Mutating a minibinder against a peptidase inhibitor I78 family protein

The starting design is a helical minibinder of 94 residues that rests mainly its second helix against a peptidase inhibitor I78 family protein from Sphingomonadales. All structures here are computed, so every effect on binding is a prediction rather than a measurement.

Target sequence: MRMAIVGLMMLGLSACAGAGSEGPATPPATAEGPCRNDGLDGFTGQKASAEVGAALLKASGAKTLRWGGPGMAMTMDFRPDRLTVSYDDAMVITSARCG

Starting binder: DKKKEKFLKLIKKFQKSFNKFVKKNNFSEKYIKIGIRFLRSMTLQMETAEEGDYNIELFFFYKKIKEKKIPKKLKDFFMKEWNKIKKVYEKFKQ

In silico complex, binder last:
Amino acid sequence: MRMAIVGLMMLGLSACAGAGSEGPATPPATAEGPCRNDGLDGFTGQKASAEVGAALLKASGAKTLRWGGPGMAMTMDFRPDRLTVSYDDAMVITSARCG
Amino acid sequence: DKKKEKFLKLIKKFQKSFNKFVKKNNFSEKYIKIGIRFLRSMTLQMETAEEGDYNIELFFFYKKIKEKKIPKKLKDFFMKEWNKIKKVYEKFKQ
């Protein structure tokens, strides 16, 4: 019965308190850290610099920043207060993610 | 931060020495790129380092240079210049 689903299951969906507010529902990779991944995509393509690094720290809420350049090894640990920012040989940021 | 500024000055001197050394020695571009990547990484890490966080990543990068198959003349240059920075780093680590 199609309507049974309608009334019932999603009533709680009317609880769709979530439904109206889903924006970026993607849970942050760092569920418990001060570092947030939201809104960092705009930094991709910007120059890897101390000024942009400071802006990244501010935007992410991270306490520390780790730069990942081409050919550089990095530890495989995860830190919920750290932002890892990768860049290429042209000094262009390629990714910024909490970890 | 006076420690950070001291490291940045040392890295600038290293960069200048590298530029002169490379001009005199006509290394192939792939080896020059290794040096450029090293110096850029040192500069970025130091510019963004928090106090007390000088800079285990640079030390690991130095170790990778030591292991790379690069011309002895270039390797000796990197080791010589790094030792100047290493002495200062060891003081601050204490």
């Amino acid at each position: 019965m199609r309507m049974a689903i309608v009334g019932l299951m999603m009533l709680g969906l009317s609880a769709c308190a979530g439904a109206g507010s889903e924006g970026p529902a993607t849970p942050p990779a760092t569920a418990e850290g001060p570092c947030r991944n939201d809104g960092l995509d705009g930094f991709t393509g910007q120059k890897a610099s101390a000024e942009v690094g400071a802006a990244l720290l501010k935007a992410s809420g991270a306490k520390t920043l780790r730069w990942g350049g081409p050919g550089m090894a990095m530890t495989m640990d995860f830190r919920p207060d750290r932002l890892t920012v990768s860049y290429d040989d042209a000094m262009v940021i390629t990714s910024a993610r909490c970890g | 931060d006076k420690k950070k500024e001291k490291f940045l000055k040392l890295i600038k001197k290293f960069q200048k020495s590298f530029n002169k050394f490379v001009k005199k020695n006509n290394f192939s571009e792939k080896y020059i790129k290794i040096g450029i990547r090293f110096l850029r990484s040192m500069t970025l890490q130091m510019e963004t380092a928090e106090e007390g966080d000088y800079n285990i990543e640079l030390f690991f990068f130095y170790k990778k240079i030591k292991e790379k198959k690069i011309p002895k003349k270039l390797k000796d240059f990197f080791m010589k210049e790094w030792n100047k920075i290493k002495k200062v780093y060891e003081k601050f680590k204490q």

On the binder's helix 2, Leu44 lies among target Ala48, Ser49, Trp67, Tyr87 and Met91. Gln45 hydrogen bonds to the backbone of target Trp67, a strand residue that also forms a hydrogen bond with binder Thr48. From helix 3, Phe61 and Lys64 reach the target loop carrying Met72 and Ala73. Each step mutates the best design so far, and only improvements are carried forward.

The first step, Ser41Pro, replaces a helix 2 serine that touches target Met72. Predicted binding is reduced. The variant cannot be placed reliably on the target, probably because proline, which lacks a backbone amide hydrogen, distorts the main binding helix.

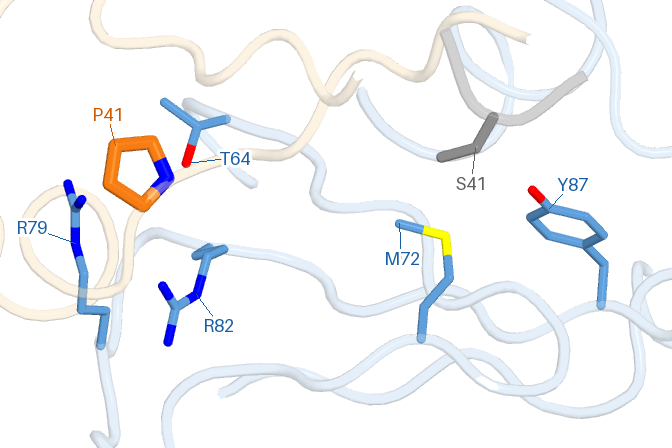
Ser41Pro laid onto the earlier pose, with the old side chain gray, the new one orange, and target residues including Met72 and Tyr87 blue. Here and below, any dashes link polar atoms that lie close in one sampled model; the discussion ignores those that don't recur across predictions.

Arg40Ile and Leu44Trp alter an arginine lying against target Met91 and the leucine beside target Trp67 and Tyr87. When they are introduced, the modeled complex is weaker. Its geometry becomes uncertain. Tryptophan may be too large for the leucine's site, although either mutation could be responsible.

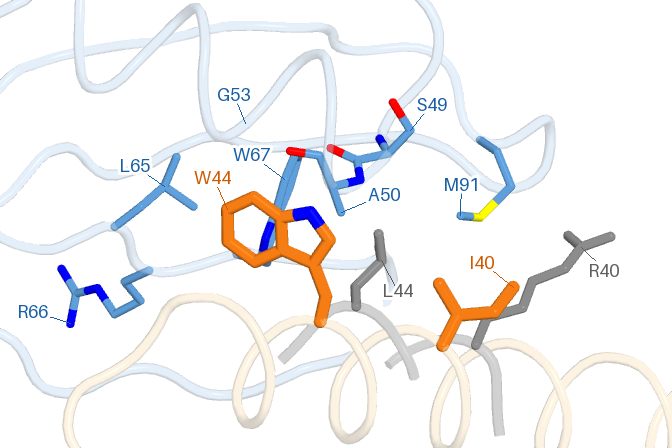
Leu44Trp and Arg40Ile laid onto the earlier pose, with target Ser49, Trp67 and Met91.

Glu50Lys changes a loop residue that grazes target Lys63, and Ile56Asp a helix 3 residue with no regular partner. Introducing them increases predicted affinity, and both are kept. Lys50 brushes target Leu57 and Lys63, Asp56 approaches target Arg79, and binder Glu57 gains a salt bridge to target Arg66. A more acidic helix 3 may suit these arginines, but neither mutation is tested alone.

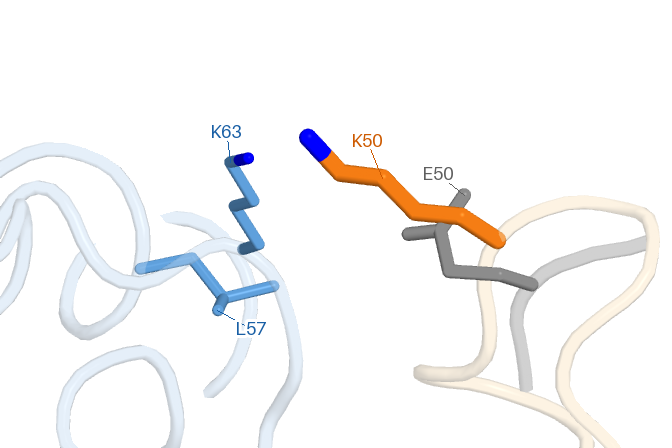
Glu50Lys with target Leu57 and Lys63.

Glu57Asp shortens the helix 3 side chain paired with target Arg66. Computed affinity about matches the best design so far, and Glu57 stays. Aspartate still touches the arginine but loses the salt bridge, which suggests that this bridge contributes little.

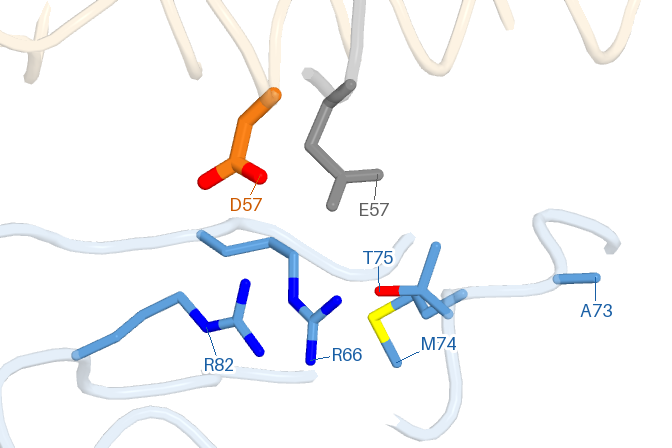
Glu57Asp with target Arg66 and Arg82.

Arg37Glu reverses the charge of a helix 2 residue that contacts target Pro70 and forms a salt bridge with target Asp89. It is predicted to reduce affinity. Glutamate now faces that aspartate, and binder Arg40 loses a hydrogen bond to the aspartate's backbone. Repulsion in place of attraction is the likely cause.

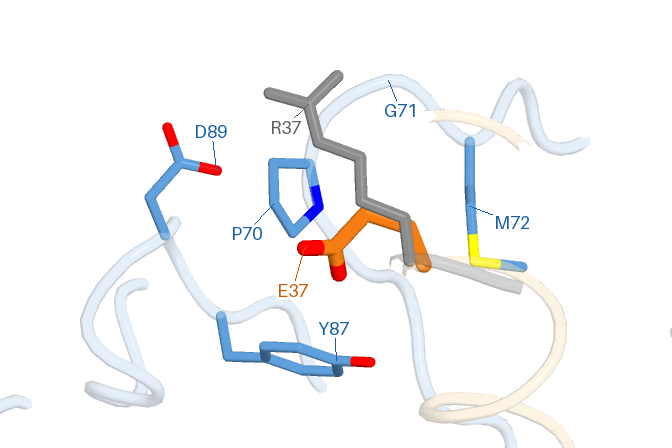
Arg37Glu with target Pro70 and Asp89.

Glu47Trp enlarges a helix 2 residue that only skims target Ala50. Predicted binding is greatly reduced, and no dependable arrangement of the complex emerges. The light original contact does not explain so large a loss, though a bulky, rigid ring may not fit here.

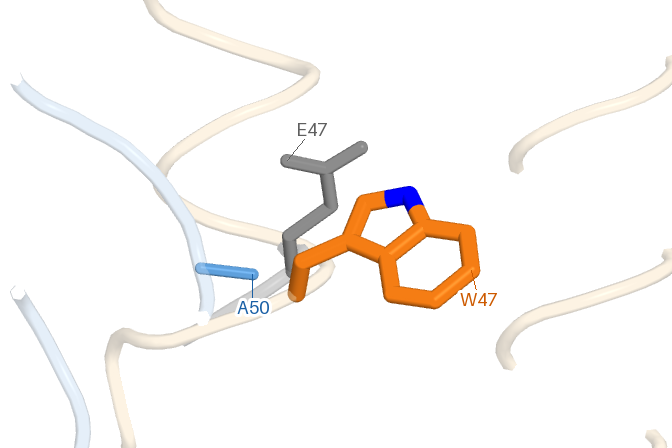
Glu47Trp with target Ala50.

The next step combines Leu44Tyr, Gln45Arg and Lys50Thr. The leucine and glutamine both engage target Trp67, while the lysine lightly contacts target Leu57 and Lys63. The complex is predicted to be far weaker, and the binder finds no settled position. Larger side chains may crowd the target's tryptophan, but the effects cannot be separated.

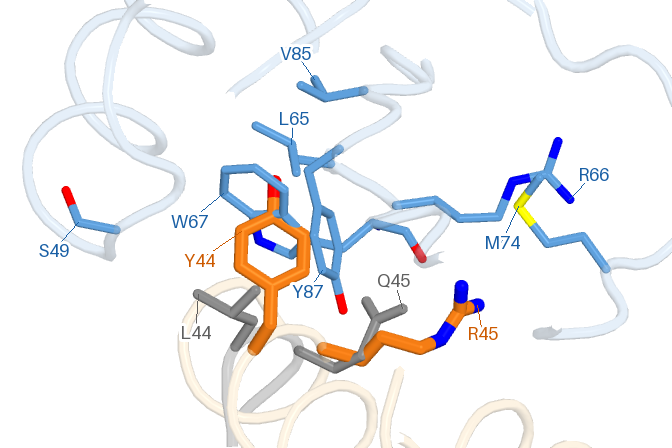
Leu44Tyr and Gln45Arg laid onto the earlier pose, with target Arg66, Trp67 and Tyr87.

Lys64Asn replaces a helix 3 lysine that now just reaches target Ala73. The mutation increases predicted affinity and is carried forward. Asn64 fits against target Met72 and Ala73 and hydrogen bonds to the alanine's backbone. Binder Phe38, Phe60 and Lys68 also engage this loop, while binder Phe61 leaves it and Glu57 loses its salt bridge. The short amide probably lets the loop sit more snugly.

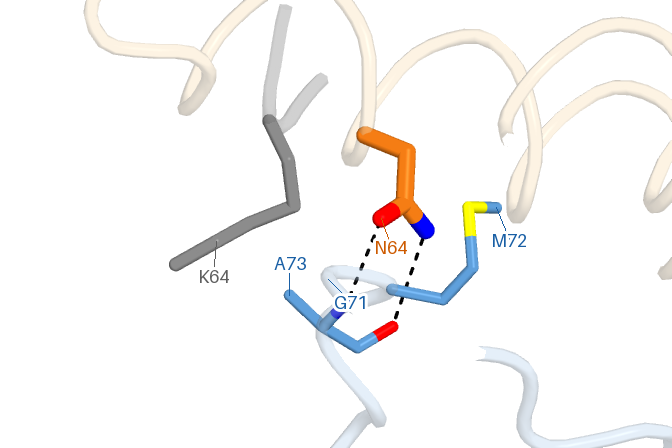
Lys64Asn with target Gly71, Met72 and Ala73, the old binder laid onto the new pose.

Asp53Phe changes a binder loop residue with no lasting target contact. Expected affinity is about the same, so the mutation is set aside. The phenylalanine finds no partner either, which probably explains the indifference.

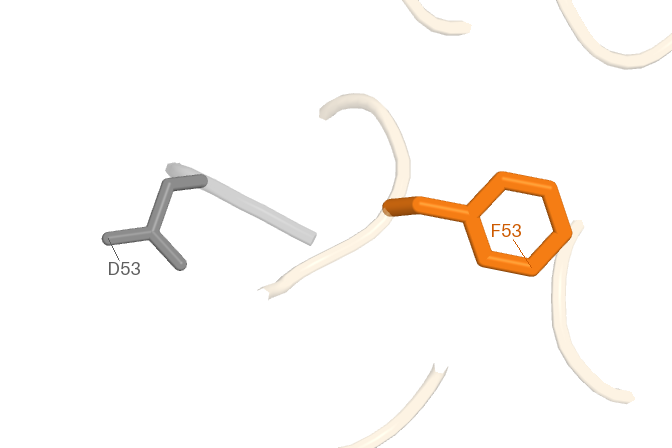
Asp53Phe, the old binder laid onto the new pose, with no target residue near enough to draw.

Arg40Lys, Lys50Arg and Asn64Asp come together. Beforehand, Arg40 grazes target Tyr87, Asp89 and Met91, Lys50 rests on target Lys63, and Asn64 holds the target's Met72 loop. The combination is predicted to reduce affinity. Arg50 gains a hydrogen bond to the backbone of target Lys63, but Lys40 disengages. Asp64 keeps its hydrogen bond, yet binder Phe38 and Lys68 release the loop. These losses may outweigh the gains.

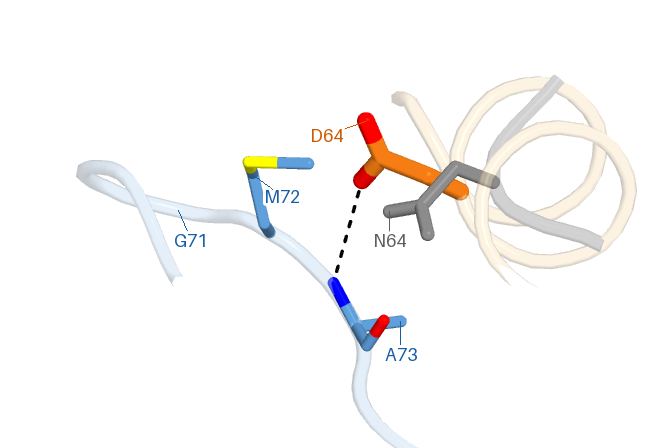
Asn64Asp with target Gly71, Met72 and Ala73.

Phe38Tyr and Lys68Val alter a helix 2 ring touching target Met72 and a loop lysine hydrogen bonded to the backbone of target Gly71. Modeled binding is reduced. Tyr38 hardly reaches the methionine, binder Asn64 slips off it, and valine cannot supply the hydrogen bond. A looser hold on the target loop is the likely cost, whichever mutation matters more.

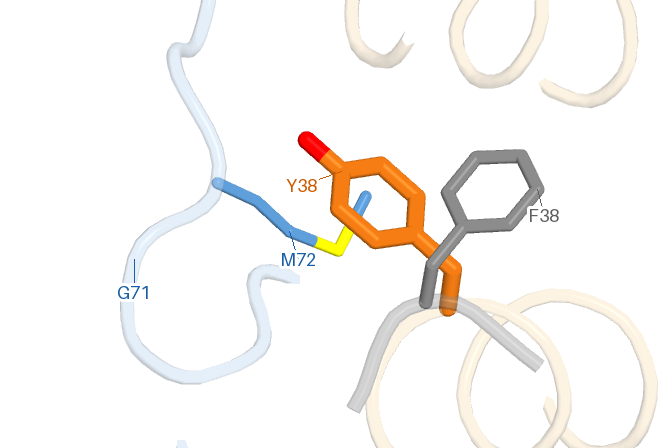
Phe38Tyr with target Gly71 and Met72.

Gln45Asn shortens the amide side chain that now hydrogen bonds to the backbone of target Leu65 and Trp67. The predicted complex is tighter, and the mutation is kept. Asn45 retains the bond to target Trp67 and nestles against that residue. The binder shifts, so that its Ser41 hydrogen bonds to target Tyr87 and its Phe60 meets target Arg66. A shorter reach may draw the helix toward the strand.

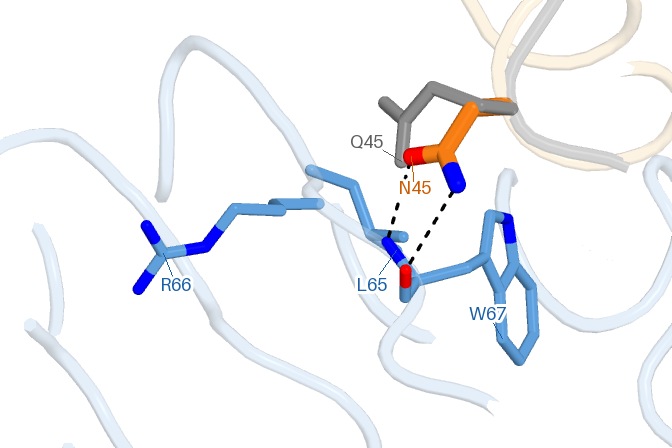
Gln45Asn with target Leu65, Arg66 and Trp67, the old binder laid onto the new pose.

Asp53Phe returns, with Phe59Asn in helix 3 and Glu90Lys in helix 4. Asp53 now hydrogen bonds to target Thr64, while the other two lack stable contacts. Introducing all three increases computed affinity, and they are retained. The binder shifts again, losing the bond from its Ser41 to target Tyr87, and Phe53 lies against target Lys63 and Thr64. Asn59 and Lys90 stay off the interface. The ring may now have a surface to cover, although its companions could help indirectly.

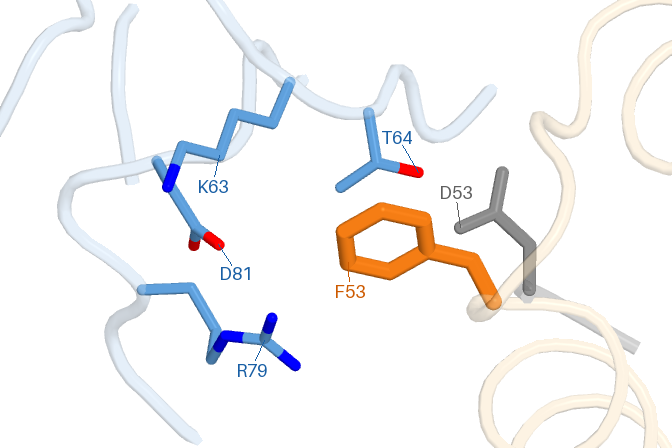
Asp53Phe with target Lys63 and Thr64.

Glu47Tyr, Phe60His and Lys68Leu follow. Glu47 touches target Ala50, Phe60 sits among target Arg66, Met72, Met74 and Met76, and Lys68 bonds to target Gly71. Predicted affinity falls far below that of the best design so far. Tyr47 keeps its partner, but His60 retains only target Met74, Leu68 loses the hydrogen bond, and binder Phe53 disengages. A smaller, polar ring probably suits the methionines poorly, though all three mutations may contribute.

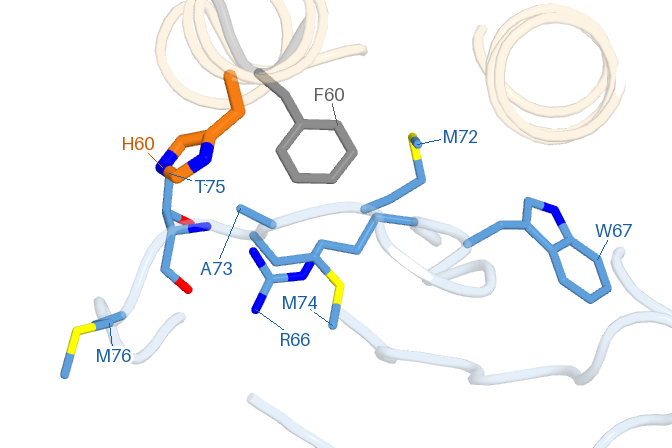
Phe60His with target Arg66, Met72, Met74 and Met76.

Glu57His and Lys63Phe both lie in binder helix 3, where the glutamate skims target Thr64, Leu65 and Arg66 and the lysine touches target Met76. The pair is predicted to enhance affinity and is carried forward. His57 makes only light contact, whereas Phe63 covers target Ala73 and Thr75, and binder Glu67 also reaches that alanine. Burying more of the loop plausibly helps, but neither mutation is isolated.

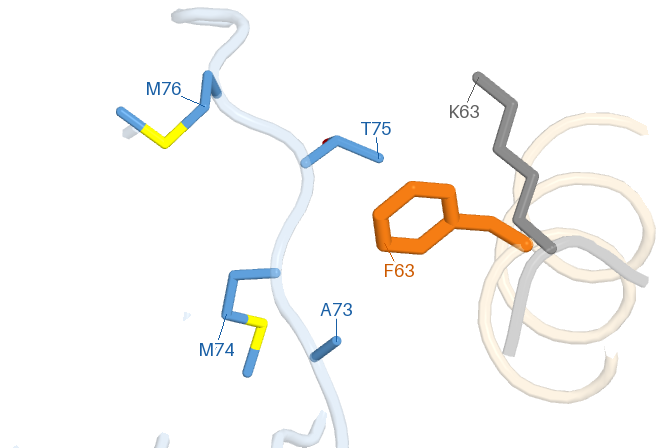
Binder Lys63Phe with target Ala73, Thr75 and Met76.

Glu47Arg reverses the charge of the residue grazing target Ala50. Predicted binding is essentially unchanged, and Glu47 stays. Arginine makes the same faint contact, so charge seems unimportant here.

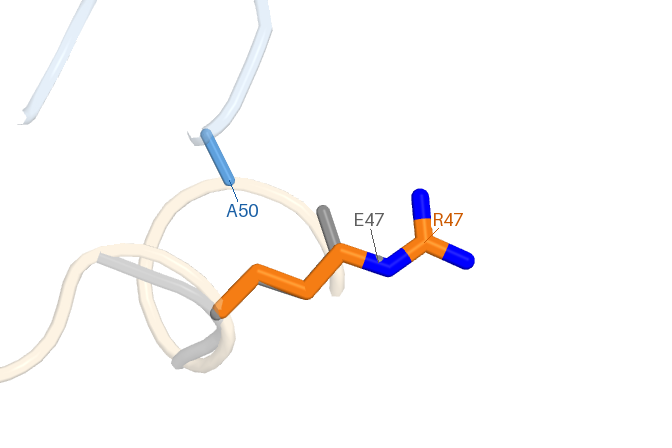
Glu47Arg with target Ala50.

Asn45Leu exchanges the amide bonded to the backbone of target Trp67 for a nonpolar group of similar size. The modeled complex is much weaker. Leucine still touches the tryptophan but cannot hydrogen bond, probably leaving a backbone group covered and without a partner.

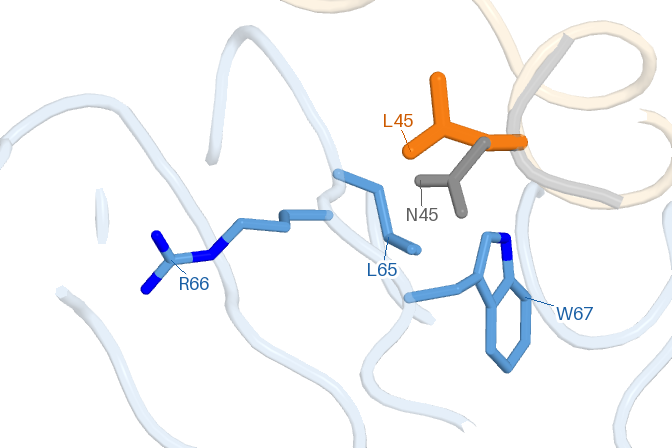
Asn45Leu with target Leu65, Arg66 and Trp67.

Glu47Asp shortens the acid at the edge of target Ala50. It leaves predicted affinity about unchanged and is not kept. Aspartate contacts the alanine more fully, apparently to little effect.

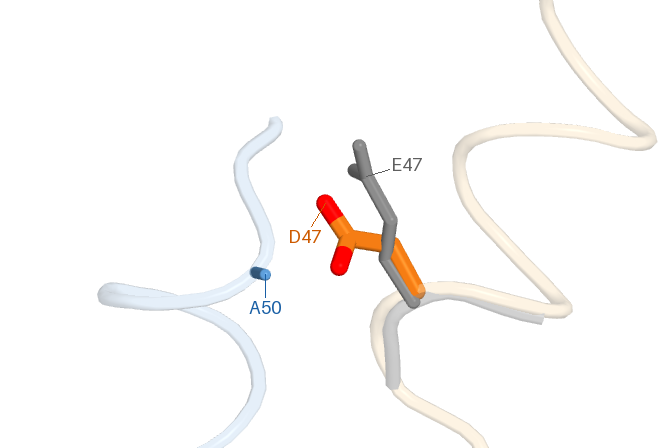
Glu47Asp with target Ala50.

The best design overall carries Gln45Asn, Glu50Lys, Asp53Phe, Ile56Asp, Glu57His, Phe59Asn, Lys63Phe, Lys64Asn and Glu90Lys. Its interface is modeled with confidence, and it is predicted to bind far better than the starting design.

Final binder: DKKKEKFLKLIKKFQKSFNKFVKKNNFSEKYIKIGIRFLRSMTLNMETAKEGFYNDHLNFFYFNIKEKKIPKKLKDFFMKEWNKIKKVYKKFKQ

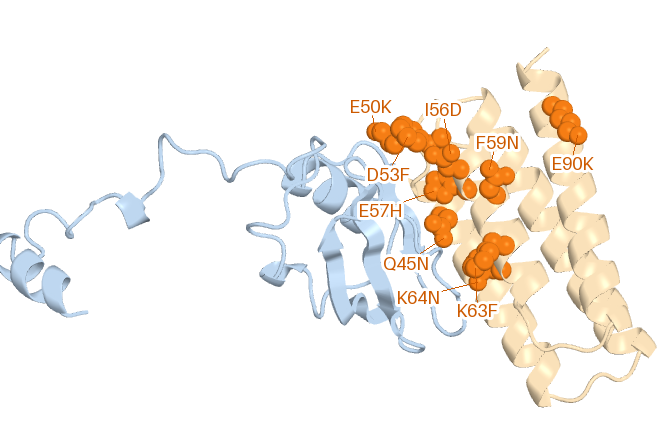
The final complex, with the target pale blue, the binder pale orange and the mutated side chains as orange spheres.

The predictions favor a binder that holds both the target's Trp67 strand and its Met72 loop. On binder helix 2, they favor a positive Arg37 opposite target Asp89, a small Ser41, and Leu44 and Thr48 around target Trp67, with the short amide of Asn45 bonding to its backbone. Around the target loop, they favor nonpolar rings at binder positions 38, 60 and 63, with Asn64 and Lys68 hydrogen bonding to the loop's backbone. Binder Phe53 against target Thr64 and Asp56 paired with target Arg79 extend the interface, although the support for these, as for several other positions, comes from combined mutations.

The predictions disfavor proline at binder position 41, an acid at 37, a nonpolar replacement at 45 and tryptophan at 47, where either charge is tolerated. Less certainly, they also argue against large aromatic side chains at 44 and against changes that loosen the hold on the target's methionine-rich loop.